The target is phosphoribosyl-ATP diphosphatase from Alphaproteobacteria.

Target sequence: MINELVKIIRERKNSNPDKSYTSSLLSGGLDKCIDKLEEEFGELKESLNKKKNEVHETADLLYHLLVALEAADVKFEDVLKELEKRKEQSGLEEKNNRS

Starting nanobody (VHH), numbered sequentially along the chain: EVQLVESGGGLVQAGGSLGLSCSASGLSISDLYLGWYRQAPGKQREFVARIKSHGRTRYADTVKGRFTISRDNAKNTVYLQMNSLKPEDTAVYYCSSVDINGNMYWGQGTLVTVSS

Co-folded model of the target and the binder:
Amino acid sequence: MINELVKIIRERKNSNPDKSYTSSLLSGGLDKCIDKLEEEFGELKESLNKKKNEVHETADLLYHLLVALEAADVKFEDVLKELEKRKEQSGLEEKNNRS
Amino acid sequence: EVQLVESGGGLVQAGGSLGLSCSASGLSISDLYLGWYRQAPGKQREFVARIKSHGRTRYADTVKGRFTISRDNAKNTVYLQMNSLKPEDTAVYYCSSVDINGNMYWGQGTLVTVSS
Repeated sequence: MINELVKIIRERKNSNPDKSYTSSLLSGGLDKCIDKLEEEFGELKESLNKKKNEVHETADLLYHLLVALEAADVKFEDVLKELEKRKEQSGLEEKNNRS
Repeated sequence: EVQLVESGGGLVQAGGSLGLSCSASGLSISDLYLGWYRQAPGKQREFVARIKSHGRTRYADTVKGRFTISRDNAKNTVYLQMNSLKPEDTAVYYCSSVDINGNMYWGQGTLVTVSS
């Protein structure tokens, strides 16, 4: 699911910005993508506080986060590798601490 | 197939009000945004307002307090109520839709002329 969304975002990088919102964000550069991400984070924050529309606003934030990462040439796969590396390091530390 | 048809444009005096509507067909409720952009002669198209399917709105700073966006999901229609109009609001107003996959759709536009 999220890998499919990442693929769609990546494929639209060079698409016509009049027909692709993703392309319109990416063509505006990293600063535009960050501004939109801040806007969506504010809407998620309000949603969580009011306990309304949390799933909808989380999906909106995730979409805009992935677009911002693409604008910054950060591969989402590398983010996942980092989280996996931290999980493996915690497992090794736990193993080493056993008596 | 998504189609967007704007209506309600026309000539209005400064300080007046005008209501625009946009009828959408082929849209699903799972849109990211419905909204309005405008383009004055010789200028780039600019954001005016957008509304999410659950009603959350956002406005350009230049129209805050004067314009109100709303939607009727049962009719697949988005509205823009424009009050306290200024000559600077003269533009072609375009309805837009962004679906959850990031596809962007545009209407043909409706001309709003604000005379001083």

All structures and binding effects described here are computational predictions, and experiments might give different results.

## Design 1

L32P, in CDR1, weakens predicted binding, and the parent sequence is kept. Binder Leu32 rests against target Tyr21, Asp60, Tyr63 and His64, whereas proline only grazes Asp60. Binder Lys52 and His54 also lose some contact, so proline's constrained backbone may disturb the neighboring loop.

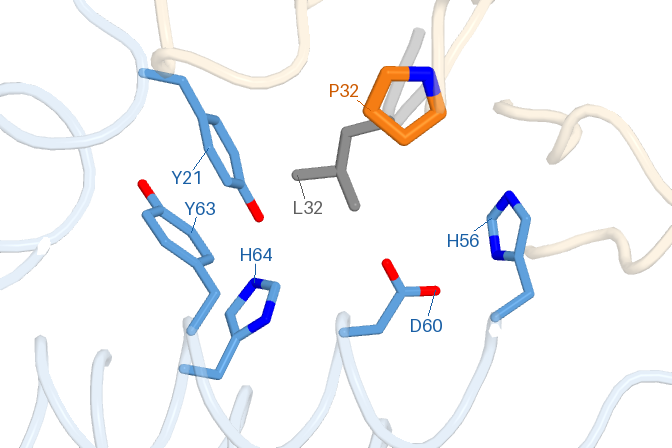
L32P near target Tyr21, Asp60, Tyr63 and His64, with the old side chain gray, the new one orange and target residues blue. Dashes in these pictures mark polar contacts in a single prediction; the description keeps to bonds found in a majority of the models.

## Design 2

With H54N in CDR2 and V98Y and M104H in CDR3, predicted binding is much weaker. In the parent sequence, His54 hydrogen-bonds to target Asn53 and Glu57, while Val98 and Met104 lie against target Tyr21. The variant cannot be placed reliably, and no single change can be blamed.

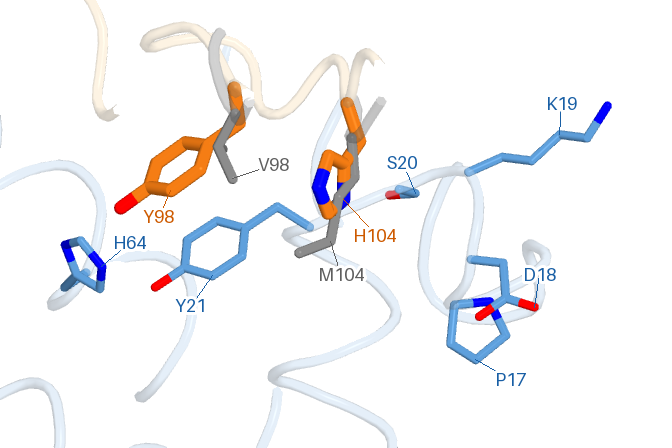
M104H and V98Y near target Lys19, Ser20, Tyr21 and His64.

## Design 3

Combining L32A, N101S and M104L gives stronger predicted binding, and this design becomes the parent sequence. In CDR3, Ser101 and Leu104 preserve backbone hydrogen bonds to target Arg12 and Lys19, respectively, and the leucine lies along the target's Asp18–Ser20 loop. Binder Ala32 makes no lasting contact, Tyr33 moves from target Tyr21 and Glu40 to hydrogen-bond with Asp60, and Arg50 loses its salt bridge to target Glu40. The gain cannot be assigned to any one change.

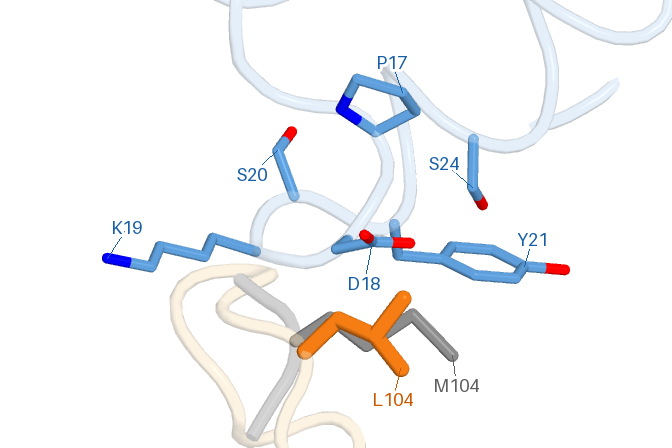
M104L beside target Asp18, Lys19, Ser20 and Tyr21.

## Design 4

H54W leaves predicted binding about the same and is not retained. Like histidine, tryptophan sits against target Asn53 and His56 and hydrogen-bonds to Glu57, suggesting that either nitrogen-containing aromatic ring can serve here.

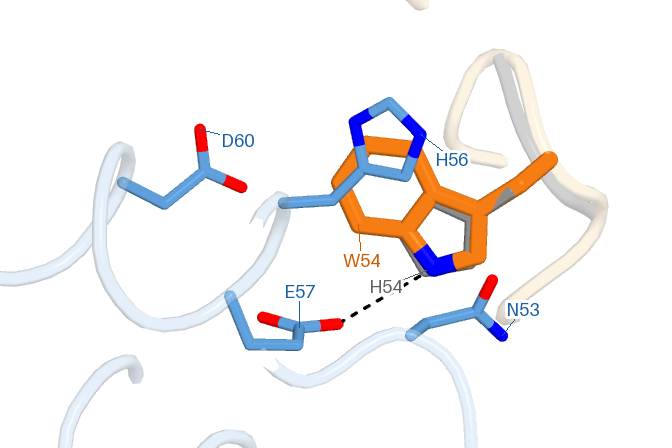
H54W near target Asn53, His56 and Glu57.

## Design 5

K52N, in CDR2, makes predicted binding much weaker. Binder Lys52 forms salt bridges with target Glu40, Glu43, Glu57 and Asp60. Asparagine, shorter and neutral, probably cannot offset this concentrated negative charge, and no dependable bound structure emerges.

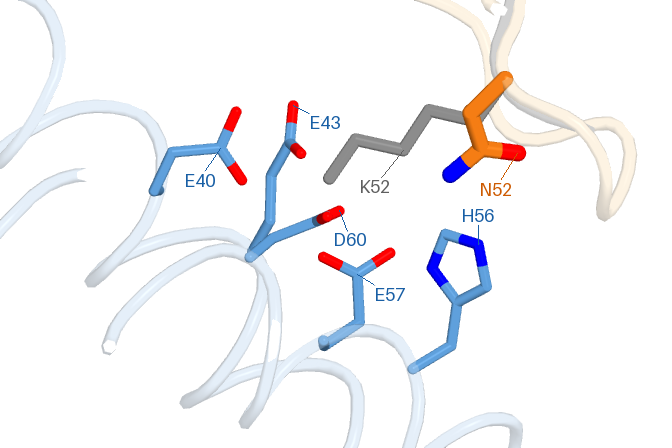
K52N laid onto the parent's pose, with target Glu40, Glu43, Glu57 and Asp60.

## Design 6

Predicted binding is much weaker with K52Y, and the binder's placement is uncertain. Tyrosine offers reach and a hydroxyl group but cannot replace lysine's salt bridges, which suggests that the target's acidic cluster needs a positive charge.

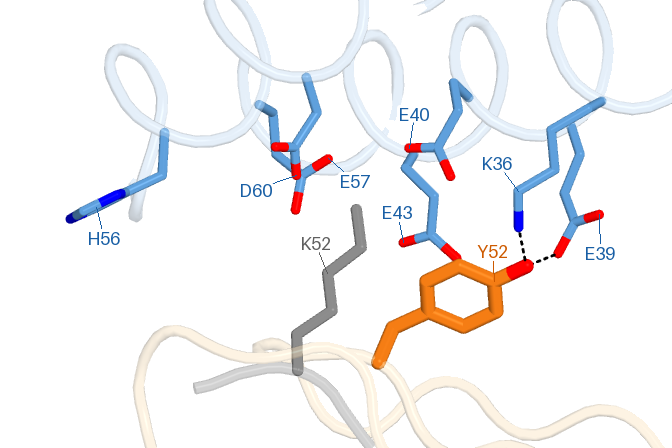
K52Y among target Glu40, Glu43, Glu57 and Asp60.

## Design 7

After G102D, in CDR3, predicted binding is essentially unchanged, so glycine stays. Aspartate keeps the backbone hydrogen bond to target Tyr21 and adds a salt bridge to Arg12 and hydrogen bonds to Ser20 and Thr22. The cost of stripping water from the carboxylate may cancel these gains.

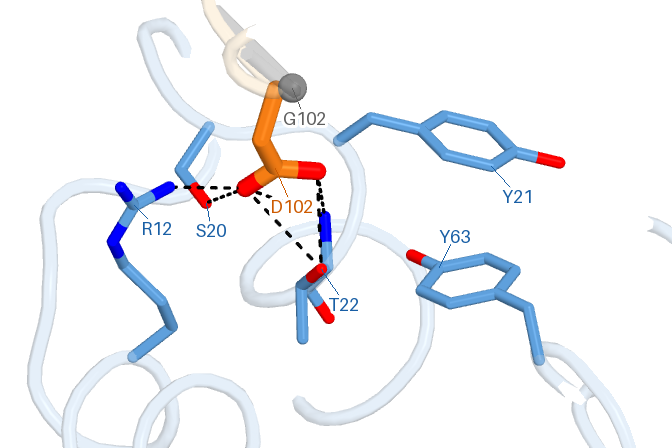
G102D near target Arg12, Ser20, Tyr21 and Thr22.

## Design 8

Together, R56V, R58N and L104H greatly weaken predicted binding. In the parent's CDR2, Arg56 pairs with target Glu43 and Glu46, and Arg58 with target Glu39. Losing these charges is a plausible cause, but the variant has no reliable bound structure, and replacing Leu104 beside the target loop may also matter.

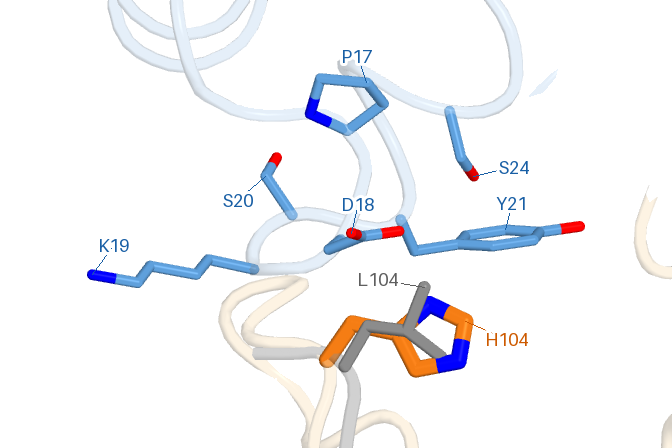
L104H beside target Asp18, Lys19 and Ser20.

## Design 9

R56L, S101G and L104F yield much weaker predicted binding. Binder Leu56 still touches target Glu43 but cannot form arginine's salt bridges to Glu43 and Glu46. Gly101 keeps the backbone bond to target Arg12, and Phe104 extends its contact to target Tyr21 and Ser24. The lost charge may outweigh the added surface, although its effect is not isolated.

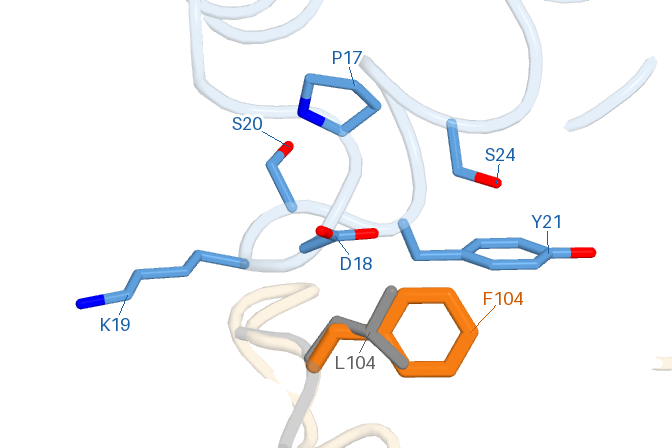
L104F along target Asp18 to Tyr21 and Ser24.

## Design 10

Predicted binding becomes far weaker with Y33G, K52H and H54Q. The changes remove the binder tyrosine that bonds to target Asp60, the lysine in the acidic cluster and the histidine beside target His56. His52 would be mostly neutral and probably a poor substitute for lysine, but the modelled complex is too uncertain to interpret.

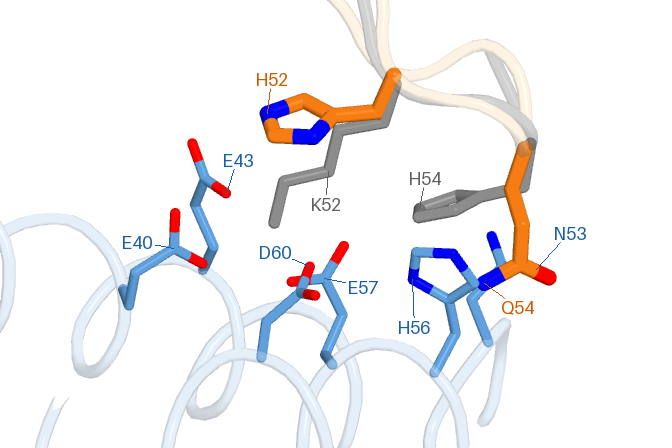
K52H and H54Q laid onto the parent's pose, with target Glu40, Glu43, Asn53, His56, Glu57 and Asp60.

## Design 11

R50I, in CDR2, leads to much weaker predicted binding. Binder Arg50 forms salt bridges with target Glu39 and Glu43, whereas isoleucine finds no stable contact, and binder Arg56 also loses its bridge to Glu43. Attraction to these acids apparently outweighs any repulsion between the arginine and nearby target Lys36.

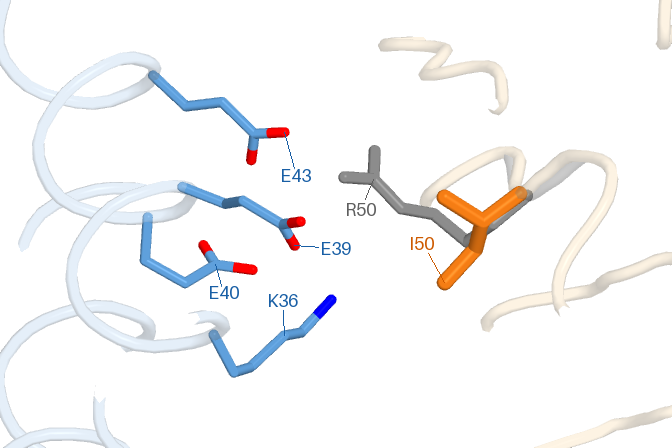
R50I near target Lys36, Glu39, Glu40 and Glu43.

## Design 12

With H54D, G102R and N103D, predicted binding is weaker. Binder Arg102 gains a salt bridge to target Asp60, and Asp103 gains one to target Arg12. However, Asp54 brings negative charge close to target Glu57, and binder Arg56 shifts its bridge from Glu43 to Glu57. Repulsion at CDR2 may therefore outweigh the new CDR3 pairings.

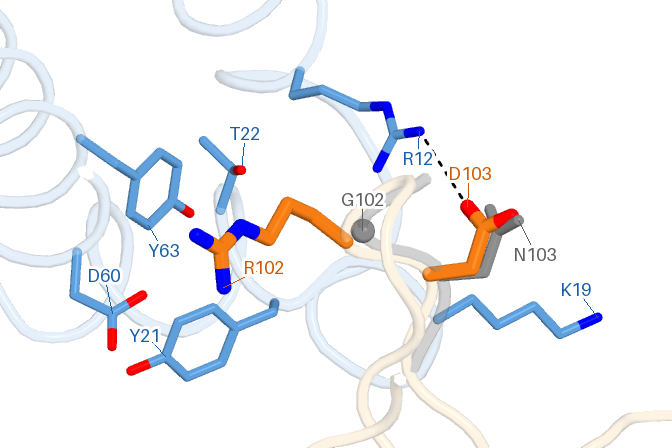
G102R and N103D near target Arg12, Tyr21, Asp60 and Tyr63.

## Design 13

G102Y strengthens predicted binding and is carried into the parent sequence. The backbone hydrogen bond to target Tyr21 persists, and the new ring settles against target Tyr21 and Tyr63. The gain probably comes from covering aromatic surface that glycine, with no side chain, cannot reach.

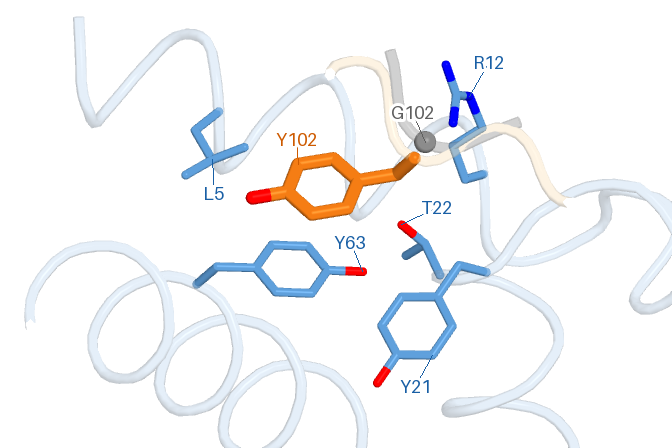
G102Y near target Leu5, Arg12, Tyr21 and Tyr63.

## Design 14

The CDR3 changes S101N, N103G and L104W make predicted binding much weaker. Binder Asn101 keeps the backbone bond to target Arg12, position 103 stays marginal to the interface, and Trp104 trades contact with target Asp18 for Ser24. These modest differences do not explain so large a loss.

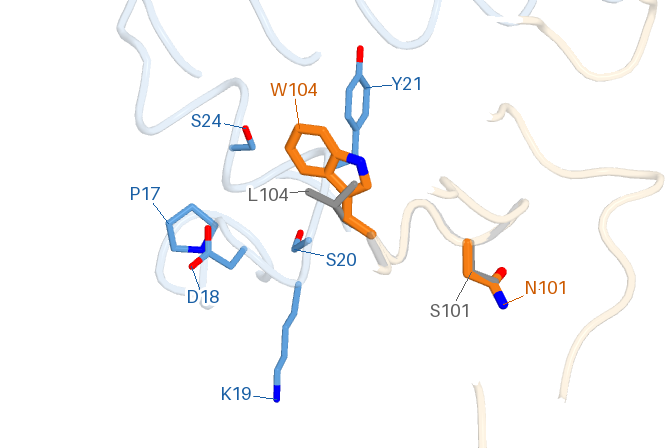
L104W and S101N, shown with target Asp18 to Tyr21 and Ser24.

## Design 15

For K52E, R56M and L104H, predicted binding is far weaker, and no trustworthy complex is obtained. Binder Glu52 would face the acids that lysine paired with, Met56 cannot form salt bridges, and His104 replaces the leucine along the target loop. Charge reversal likely contributes, given the losses seen when Lys52 alone is replaced.

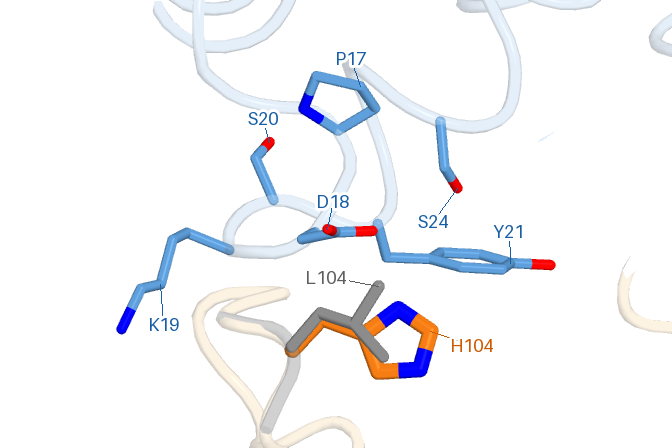
L104H near target Asp18, Lys19, Ser20 and Tyr21.

## Design 16

H54D, S101L and Y102R result in much weaker predicted binding. Binder Asp54 replaces a hydrogen bond to target Glu57 with an encounter between like charges, and Leu101 loses the backbone bond to target Arg12. Arg102 still contacts target Tyr21 and Tyr63 and adds a salt bridge to Asp60, yet this does not rescue the combination.

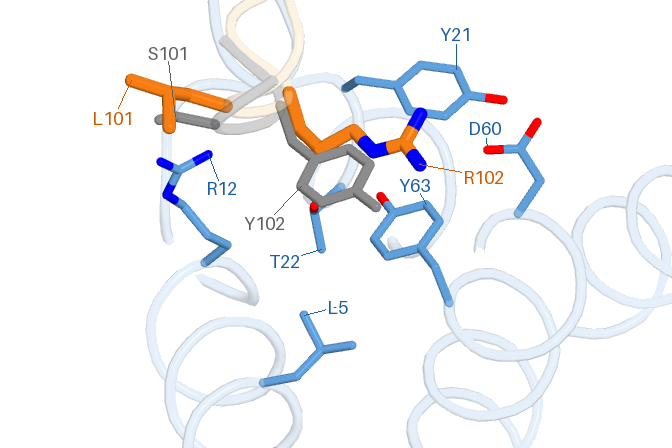
Y102R and S101L near target Arg12, Tyr21, Asp60 and Tyr63.

## Design 17

Y102E greatly weakens predicted binding, so tyrosine is kept. Glutamate retains the backbone bond to target Tyr21 and the contact with Tyr63, but no longer lies against Tyr21. Because aspartate here performs about as well as glycine, loss of the aromatic contact is a likelier explanation than negative charge alone.

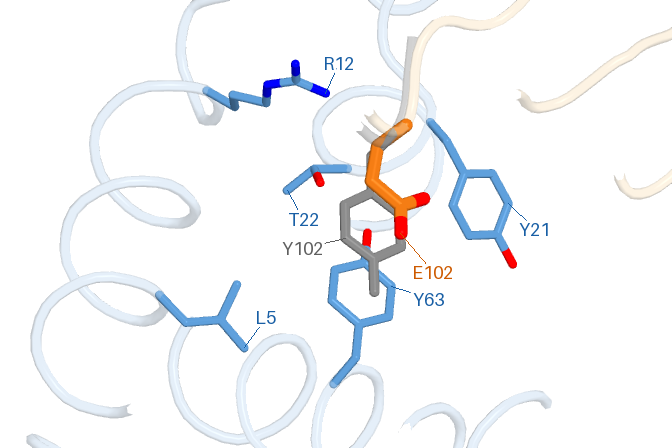
Y102E near target Arg12, Tyr21 and Tyr63.

## Final design

Design 13 is the best overall. It carries L32A, N101S, G102Y and M104L, and its predicted binding is much stronger than that of the starting nanobody, with a confidently modelled interface.

Final sequence: EVQLVESGGGLVQAGGSLGLSCSASGLSISDAYLGWYRQAPGKQREFVARIKSHGRTRYADTVKGRFTISRDNAKNTVYLQMNSLKPEDTAVYYCSSVDISYNLYWGQGTLVTVSS

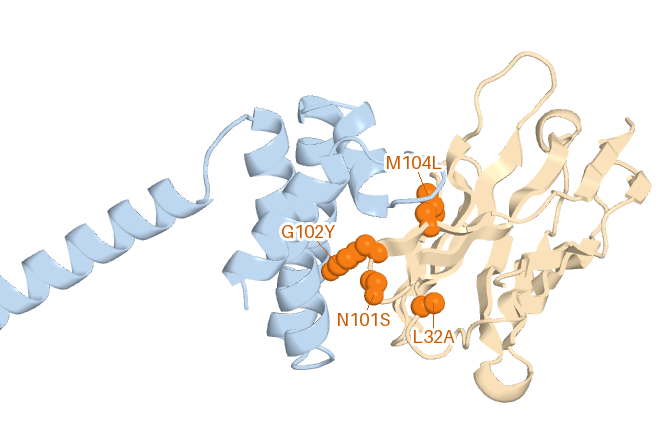
The final complex, with the target pale blue, the binder pale orange and side chains that differ from the start as orange spheres.

## What the predictions favor

Against the target's acidic helices, the predictions favor long, positively charged side chains in CDR2. Binder Lys52 pairs with target Glu40, Glu43, Glu57 and Asp60, and Arg50 with target Glu39 and Glu43, and replacing either alone is very costly. Binder Arg56 and Arg58 extend this network, although they are changed only in combinations. Position 54 accepts histidine or tryptophan, each able to hydrogen-bond to target Glu57.

In CDR3, the predictions favor tyrosine at 102, against target Tyr21 and Tyr63, alongside backbone hydrogen bonds from positions 101, 102 and 104 to target Arg12, Tyr21 and Lys19. Binder Ala32, Ser101 and Leu104 are supported as a group. The unchanged Tyr33, Val98 and Trp106 complete the interface at target Asp60, Tyr21 and Asp18, respectively.

The predictions disfavor removing or reversing the positive charges of CDR2, proline at 32 and glutamate at 102. Aspartate at 54 and aromatic residues at 104 also warrant caution, though they appear only alongside other changes. Extra salt bridges or hydrogen bonds do not by themselves ensure stronger predicted binding.